Client: An aspartate on a helix of toxin YhaV, from Azospirillaceae, faces the CDR3 loop of my nanobody.

The target sequence, possibly one domain of the toxin, is MPNSPFDTRNGWRLFTHLTFKTVYDGLVADVDHLAAKNPTDYTSHPKAKLLARINTLILEEIPADPNHKDYRQSTKLGDQYKNWFRVKFLKNRFRLFFRFDSTSKIIIYCWVNDENSLRKEGAKSDPYMVFSKMLKSGNPPGKWDDLVRQVVGSD

The starting nanobody is QVQLQESGGGLVQAGGSLRLTCALSERIASVIAVGWFRQPPGKEREFVASLSWIGSTTHYTDSVKGRFTISRDNAENTLYLQMNSLKTEDTAVYYCAAGKFSAARYAGGADYWGQGTQVTVSS

Backbone model:
């Protein structure tokens, strides 16, 4: 039984891979905790701002034009992963990685870095280094068909 | 302006069922968590159930687990609370809530509130 998209925007069916969901749900839990401690001021916290920015990206900006030239990366993930897209945000410190297919009108959000893997060229914690290692390990899968099978499911 | 409107409350005998509906007047790009709270007579408002828009994660307060089900309809911009096996302790004004920052489990994290719908469970 195929999974439903979490939303449909601009005709695009939106999905998350577990690798994205794990980071996202952790951030949601952190913001929930902040709101419990400081219900009037928690929205000024960097984690709340990060979550709000991610939400705008995945619900509005990316579905408006997932093929935008600014989302294309070249060889930073390695030559075999040129077809992966990403958004740079919050003063170039964060990257959100995704794939899409125009024929099926599916977007799959696959990973976003956190404060432990901020953009730092040359560092092992750099988002491109971290995500490249994830792809090489097969989680998320690097091929579109395997991604769709894991995220949308079968039958 | 986002508006939330609850409906489906009323009087029901213990053991009965009700389905609450919350209609959102428009979709907000940044709203990512929706939920239900209730205020029993003479008590503070308390969390009932929440649904994460992204990731499809649900949470329930212990006293309603197995009896209540939160759901939503993306096409209709509508949130539901199916309440089965109702008890007199479930008597309350029920509020739907929505959050831009996902803290729907806590009243301080909800950015939008409905006006409330009365649920009365008689023995």
């Amino acid at each position: 039984m195929p999974n439903s998209p979490f939303d449909t925007r601009n005709g695009w069916r939106l999905f998350t891979h577990l690798t994205f969901k794990t980071v996202y749900d952790g951030l949601v839990a952190d913001v929930d905790h902040l709101a419990a401690k400081n219900p009037t001021d928690y929205t000024s916290h960097p984690k709340a701002k990060l979550l709000a920015r991610i939400n705008t990206l995945i619900l509005e900006e990316i579905p408006a034009d997932p093929n935008h030239k600014d989302y294309r990366q070249s060889t930073k993930l390695g030559d075999q992963y040129k077809n992966w897209f990403r958004v740079k945000f919050l003063k170039n410190r964060f990257r959100l990685f995704f794939r899409f297919d125009s024929t099926s009108k599916i977007i799959i959000y696959c990973w976003v870095n956190d404060e432990n893997s901020l953009r730092k060229e040359g560092a092992k914690s750099d988002p491109y280094m971290v995500f490249s290692k994830m792809l090489k390990s097969g989680n998320p899968p690097g091929k579109w068909d395997d991604l769709v099978r894991q995220v949308v499911g079968s039958d | 302006q986002v508006q939330l409107q609850e409906s489906g409350g009323g009087l029901v005998q213990a053991g009965g069922s009700l389905r609450l509906t919350c209609a959102l007047s428009e979709r907000i790009a940044s709203v990512i968590a929706v939920g239900w709270f209730r205020q029993p007579p003479g008590k503070e408002r308390e969390f009932v159930a929440s649904l994460s828009w992204i990731g499809s994660t649900t949470h329930y307060t212990d006293s309603v687990k197995g009896r209540f089900t939160i759901s939503r309809d993306n096409a209709e911009n509508t949130l539901y609370l199916q309440m089965n096996s109702l008890k007199t302790e479930d008597t309350a004004v029920y509020y739907c809530a929505a959050g831009k920052f996902s803290a729907a489990r806590y009243a301080g994290g909800a950015d939008y509130w409905g006006q409330g719908t009365q649920v009365t469970v008689s023995s």

Consultant: Every structure and binding effect here is computed rather than measured. That aspartate is target Asp32. Numbering runs sequentially along each chain, not by an antibody scheme, and substitutions always refer to the nanobody.

Client: What does p.Ala103Trp/p.Tyr106Leu do? In CDR3, the Ala103 backbone hydrogen-bonds to target Asp32, while Tyr106 lies against target Asp32 and Ala36.

Consultant: The pair is expected to reduce affinity. No reliable pose emerges, so the new contacts are unknown. Tryptophan may crowd the helix, or leucine may cover it less well than a ring.

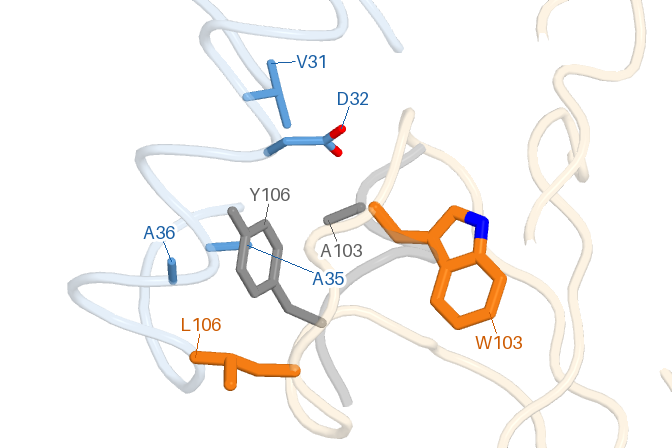
Substitutions p.Ala103Trp/p.Tyr106Leu, laid onto the earlier pose near target Asp32 and Ala36, with old side chains gray, new ones orange and target residues blue. In every panel, a dashed line is a polar contact in that particular model; the discussion ignores those that don't recur across predictions.

Client: And p.Arg27Gln/p.Lys100Asn? Arg27 in CDR1 forms a salt bridge with target Asp7 but also rests against the like-charged target Arg9. Lys100 in CDR3 grazes target Asn55.

Consultant: This variant is predicted to destabilize the complex, and its pose is uncertain. Losing the salt bridge might outweigh any relief from repulsion, though the second substitution could also matter.

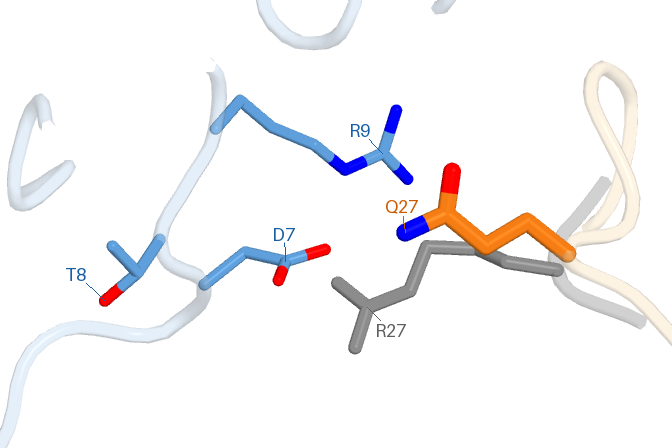
Substitution p.Arg27Gln, overlaid on the earlier pose beside target Asp7 and Arg9.

Client: Take p.Tyr106Leu/p.Gly108Ile. Tyr106 covers target Asp32 and Ala36, and Gly108 only brushes target Pro39 and Tyr42.

Consultant: Affinity is expected to fall sharply, again without a dependable pose. Both variants with Leu106 fare poorly, which casts suspicion on losing the ring without isolating it.

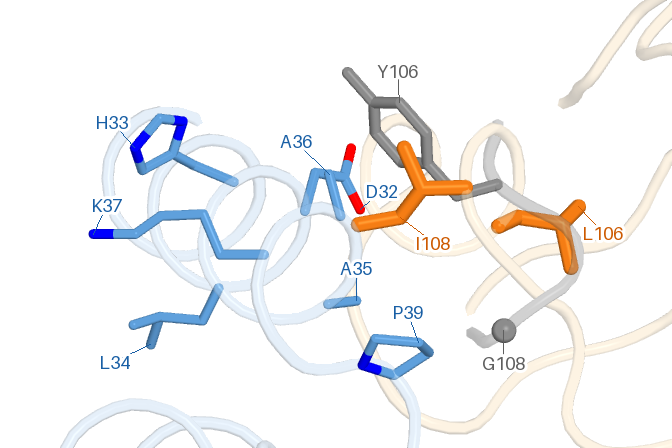
Substitutions p.Tyr106Leu/p.Gly108Ile, placed on the earlier pose near target Asp32, Ala36 and Pro39.

Client: What about p.Arg27Ile/p.Ile32His/p.Ile54Trp/p.Phe101Trp? Arg27 pairs with target Asp7, and Ile32 touches target Leu51 and Asn55. Ile54 in CDR2 sits against target Phe6, Tyr24 and Ile58, and Phe101 against target Tyr42, Thr43, Ala48 and Ala52.

Consultant: Together they are predicted to destabilize the complex greatly. The pose is too uncertain to read, though three enlarged side chains could overfill the interface. The starting nanobody remains the working design.

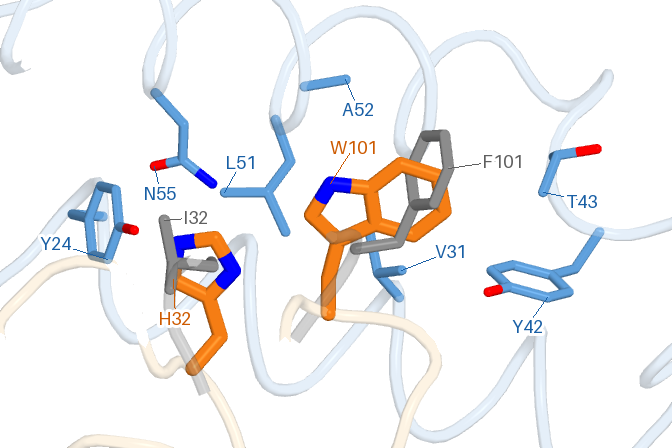
Substitutions p.Ile32His/p.Phe101Trp with target Tyr42, Leu51, Ala52 and Asn55.

Client: How does p.Gly55Ser fare? That CDR2 glycine hardly reaches target Lys21.

Consultant: It is expected to enhance affinity greatly, and this variant becomes the working design. Ser55 rests against target Lys21 and hydrogen-bonds to target Asp25. Nanobody Thr57 also gains a bond to that aspartate, and Ser102 settles against target Asp32. The small hydroxyl probably gives the carboxylate a partner without crowding the loop.

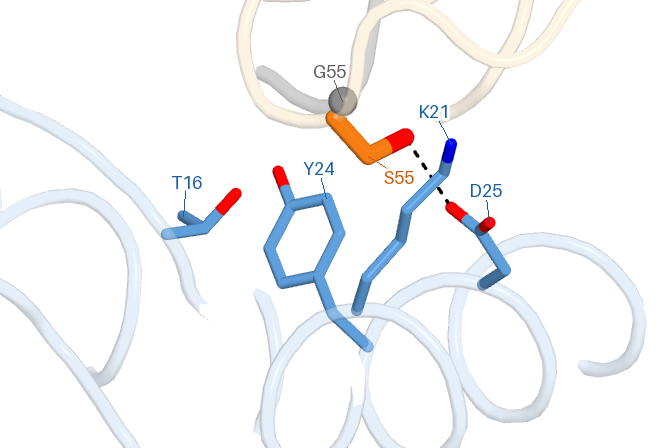
Substitution p.Gly55Ser beside target Lys21 and Asp25.

Client: From there, consider p.Thr57Arg/p.Tyr106Asp. Thr57 bonds to target Asp25, and Tyr106 still lies on target Asp32 and Ala36.

Consultant: The prediction is a strongly destabilized complex. Arg57 bonds to the backbone of target Asp25, Asp106 holds no steady contact, and nanobody Ile54 loses contact with target Leu59. Trading a ring for a negative charge near target Asp32 seems unfavorable, but either substitution may contribute.

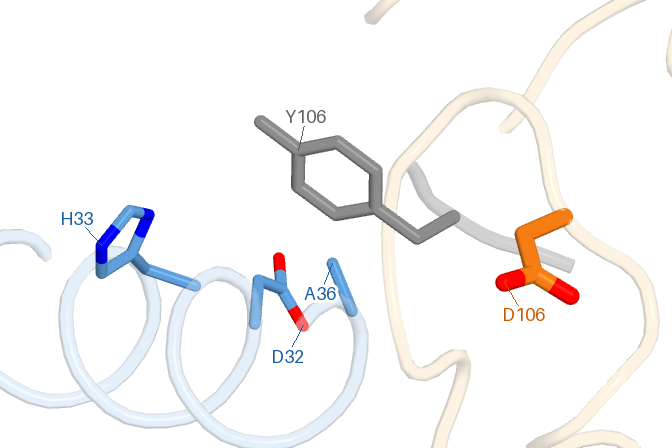
Substitution p.Tyr106Asp near target Asp32 and Ala36.

Client: And p.Ile54Met alone? Ile54 nestles among target Phe6, Tyr24, Ile58 and Leu59.

Consultant: Expect a large reduction in affinity. Methionine keeps the first three contacts but misses target Leu59. Nanobody Ser102 also stops resting on target Asp32, although Arg105 gains a salt bridge there. This hydrophobic patch seems to prefer a compact, branched side chain to a flexible one.

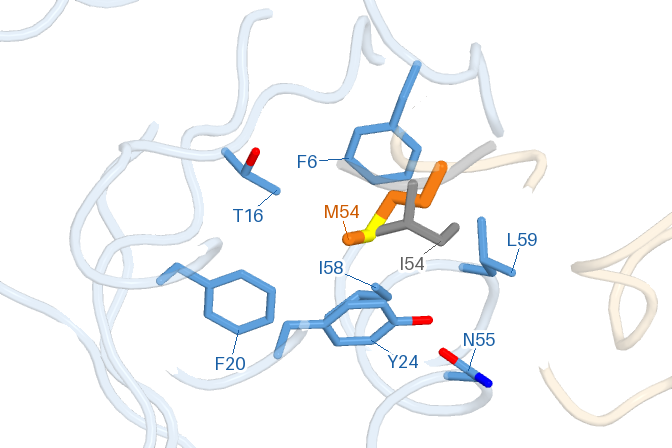
Substitution p.Ile54Met among target Phe6, Tyr24, Ile58 and Leu59.

Client: Arg105 in CDR3 only skims target Asp32 in the working design. What follows from p.Arg105Tyr?

Consultant: It is predicted to destabilize the complex. Tyr105 lies against target Asp32, but nanobody Ser102 and Tyr106 lose their packing there, and Phe101 trades target Thr43 for Leu51. The ring may displace its neighbors, and it removes a positive charge near the carboxylate.

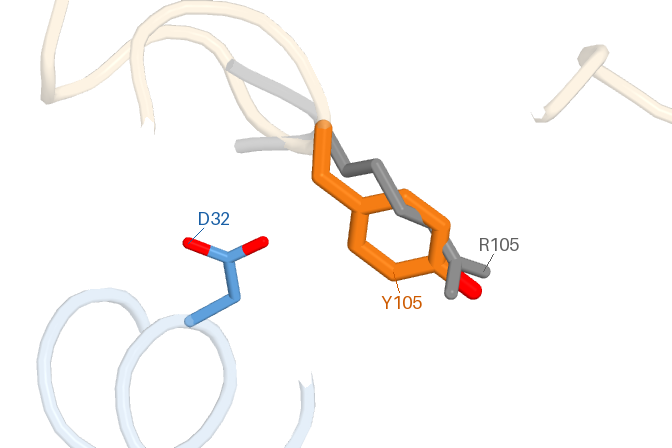
Substitution p.Arg105Tyr beside target Asp32.

Client: What of p.Ser102Tyr/p.Gly108Leu? Ser102 touches target Val31 and hydrogen-bonds to target Asp32. Gly108 lightly meets target Ala35, Pro39 and Tyr42.

Consultant: Affinity is expected to stay about the same, so the working design stands. Tyr102 reaches target Tyr42 and Leu51, and Leu108 leans on target Ala35 and Pro39. Nanobody Arg105 gains a salt bridge to target Asp32, and Trp53 a bond to the target Phe6 backbone. Those gains may be offset by losing the serine's bond and the contact between Phe101 and target Ala52.

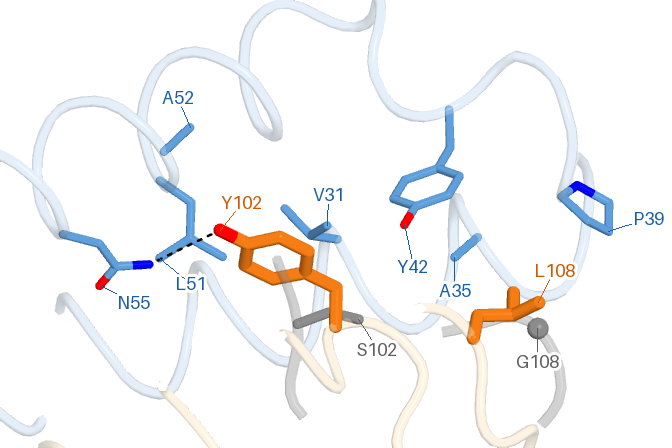
Substitutions p.Ser102Tyr/p.Gly108Leu with target Ala35, Pro39, Tyr42 and Leu51.

Client: Then p.Ile54Ser/p.Gly109Val? Ile54 fills its hydrophobic patch, while Gly109 just brushes target Ala35 and Tyr42.

Consultant: This pair is predicted to destabilize the complex severely. Ser54 keeps target Phe6 and Tyr24 but loses Ile58 and Leu59, although nanobody Trp53 picks up the latter. Val109 meets target Ala35, Pro39 and Tyr42. Given the methionine result, an underfilled patch is the likelier cause, but valine is not cleared.

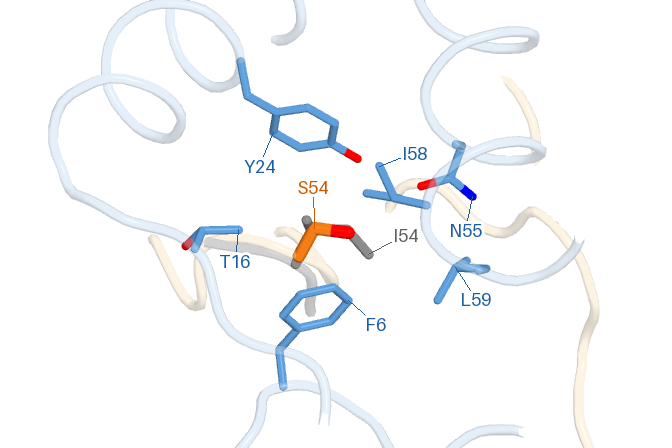
Substitution p.Ile54Ser facing target Phe6, Tyr24, Ile58 and Leu59.

Client: How about p.Ile28Asn/p.Ser55Asn? Ile28 in CDR1 grazes target Arg9, and Ser55 engages target Lys21 and Asp25.

Consultant: These substitutions are expected to reduce affinity. Asn28 makes only glancing contacts, though its neighbors gain backbone bonds to target Arg9 and Glu60. Asn55 still bonds to target Asp25 but no longer rests on target Lys21, and nanobody Thr57 loses its bond. The larger amide may disturb the paired hydroxyl bonds, though it is not tested alone.

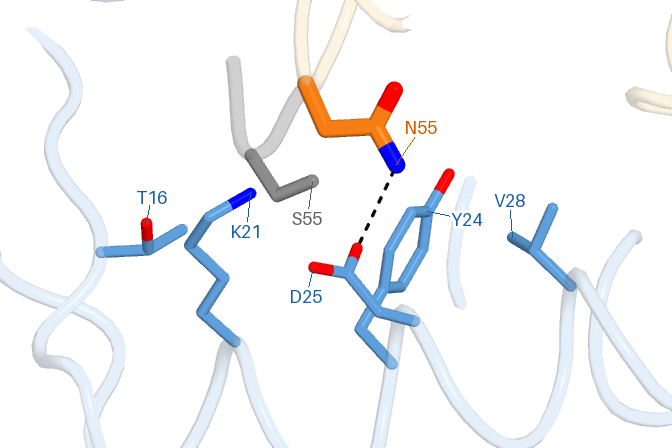
Substitution p.Ser55Asn near target Lys21 and Asp25.

Client: What happens with p.Thr57Asp, where threonine hydrogen-bonds to target Asp25?

Consultant: A less stable complex is predicted. Asp57 still touches target Asp25, but the hydrogen bond gives way to two adjacent negative charges, which probably repel.

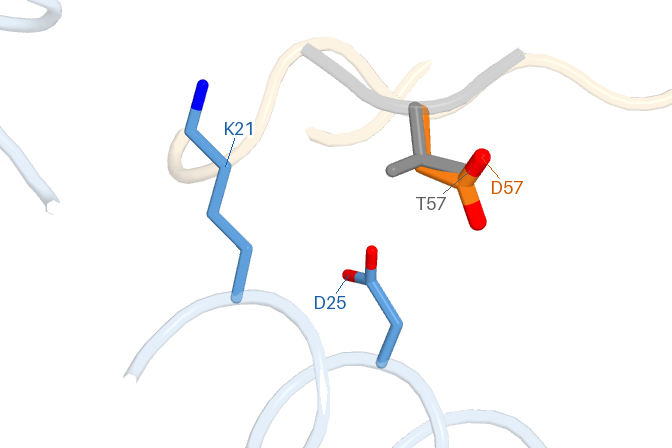
Substitution p.Thr57Asp with target Lys21 and Asp25.

Client: And p.Gly108Ile by itself, at the glycine skimming target Ala35, Pro39 and Tyr42?

Consultant: No appreciable change in affinity is expected, and it is not kept. Isoleucine lies against all three, and nanobody Phe101 gains target Val31 and Leu51, but Tyr106 slips off target Asp32. Bulk seems tolerated here, which points toward Leu106 as the trouble in the earlier pairing, although that variant lacks Ser55.

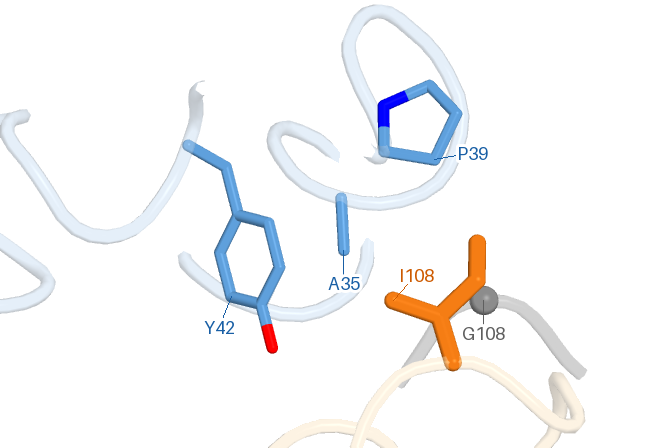
Substitution p.Gly108Ile beside target Ala35, Pro39 and Tyr42.

Client: Consider p.Phe101Leu/p.Ala103Ser. Phe101 contacts target Tyr42, Thr43 and Ala52, and Ala103 bonds to target Asp32 through its backbone.

Consultant: The pair is predicted to stabilize the complex, and both substitutions enter the working design. Leu101 keeps those contacts and adds target Ala48 and Leu51. Ser103 retains the backbone bond and adds one from its hydroxyl, while Ser102 loses its packing on that aspartate. A closer hydrophobic fit, the extra bond or both could be responsible.

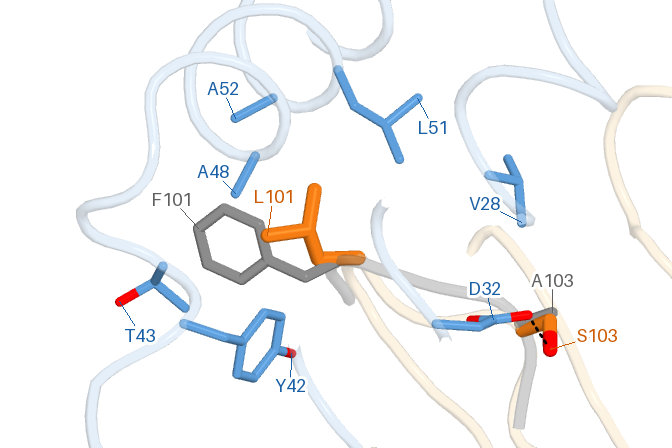
Substitutions p.Phe101Leu/p.Ala103Ser with target Asp32, Tyr42, Leu51 and Ala52.

Client: What does p.Ser55Gln do to the serine's hold on target Lys21 and Asp25?

Consultant: It is expected to reduce affinity substantially. Gln55 bonds to both, using its backbone for the lysine, and spreads onto target Tyr24 and Val28. Yet nanobody Thr57 loses its bond to target Asp25, and Asn74 its bond to the target Pro5 backbone. As with asparagine, a larger side chain seems to gain its place at the threonine's expense.

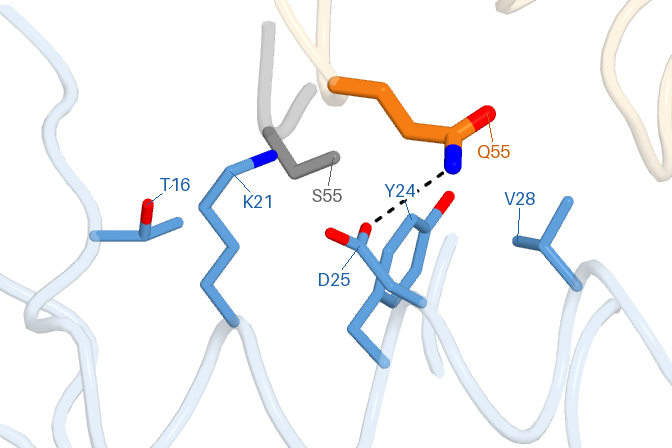
Substitution p.Ser55Gln among target Lys21, Tyr24, Asp25 and Val28.

Client: And p.Ile32Thr/p.Ser102Gly/p.Gly109Gln/p.Ala110Val? Nanobody Ile32 touches target Asn55, Ser102 bonds to target Asp32, Gly109 grazes target Tyr42, and Ala110 has no lasting contact.

Consultant: This combination is expected to enhance affinity and becomes the working design. Thr32 stays against target Asn55, Gly102 makes only faint contacts, and Val110 still has no steady partner. Gln109 bonds to target Asp32 and rests on target Ala35. Nanobody Trp53 regains a bond to target Asp7, while Leu101 loses target Tyr42 and Ala48. Glutamine may take over the serine's role, but no single substitution can be credited.

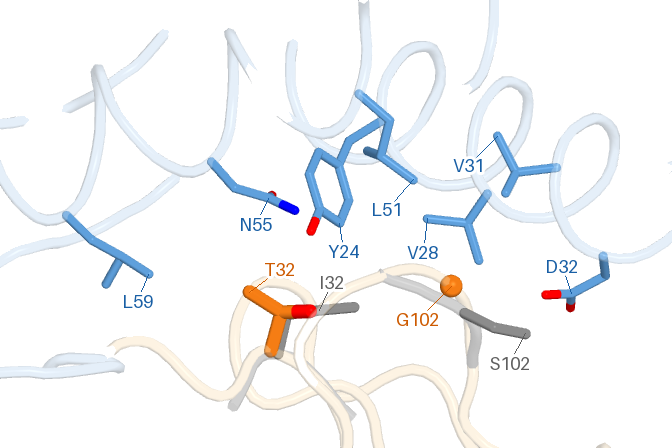
Substitutions p.Ile32Thr/p.Ser102Gly near target Val28, Asp32, Leu51 and Asn55.

Client: What about p.Gly102Glu? The glycine lies just within reach of target Val28, Val31, Asp32 and Leu51.

Consultant: The complex is predicted to be greatly destabilized. Glu102 touches target Val31 and hydrogen-bonds to target Tyr42, but nanobody Ser103 loses its backbone bond to target Asp32, and Trp53 its bond to target Asp7. Since tyrosine is tolerated here in an earlier variant, charge seems a likelier problem than size, in a largely hydrophobic spot beside an aspartate.

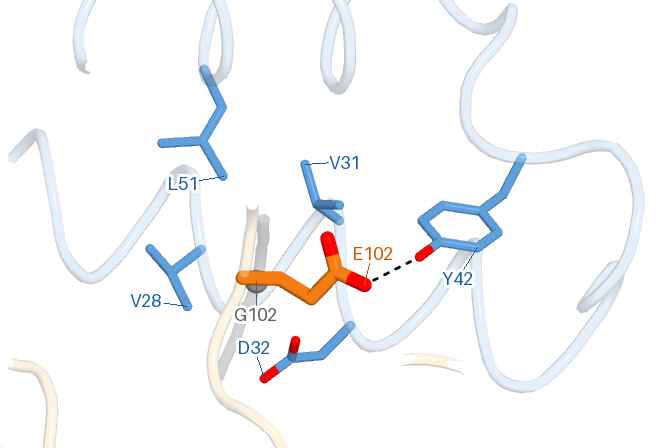
Substitution p.Gly102Glu among target Val31, Asp32, Tyr42 and Leu51.

Client: Which design comes out best overall?

Consultant: The working design, carrying p.Ile32Thr/p.Gly55Ser/p.Phe101Leu/p.Ser102Gly/p.Ala103Ser/p.Gly109Gln/p.Ala110Val. It is expected to enhance affinity greatly over the start, and its interface is modelled with confidence.

Its sequence is QVQLQESGGGLVQAGGSLRLTCALSERIASVTAVGWFRQPPGKEREFVASLSWISSTTHYTDSVKGRFTISRDNAENTLYLQMNSLKTEDTAVYYCAAGKLGSARYAGQVDYWGQGTQVTVSS

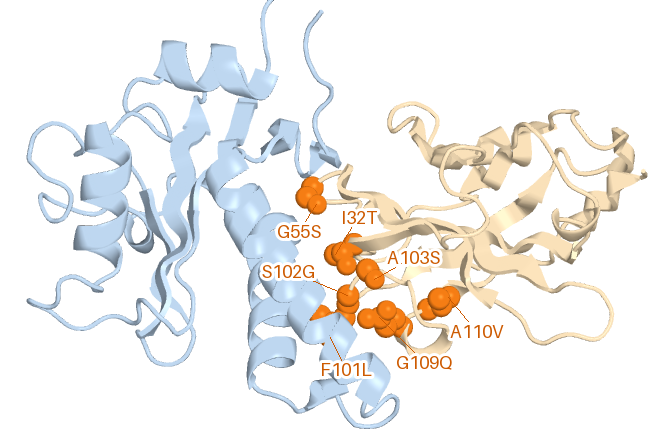
The whole final complex, with the target pale blue, the nanobody pale orange and side chains that differ from the start as orange spheres.

Client: So what does this target want from a binder?

Consultant: The predictions favor hydrogen-bond donors around two helical aspartates, with well-fitted hydrophobic side chains nearby. Target Asp25 suits the small hydroxyls of nanobody Ser55 and Thr57. Target Asp32 takes bonds from Ser103 and Gln109, a salt bridge from Arg105 and cover from the Tyr106 ring. Branched Ile54 suits the patch formed by target Phe6, Tyr24, Ile58 and Leu59, while Leu101 fits against target Leu51 and Ala52. Nanobody Trp53, Arg72 and Asn74 add bonds to the target's N-terminal stretch.

On the nanobody, the predictions argue against negative charges near either aspartate, amides at position 55, and replacing Ile54, Arg105 or Tyr106. Extra bulk at position 108 brings no predicted gain, and new contacts seem to help little when they cost a neighbor its hydrogen bond.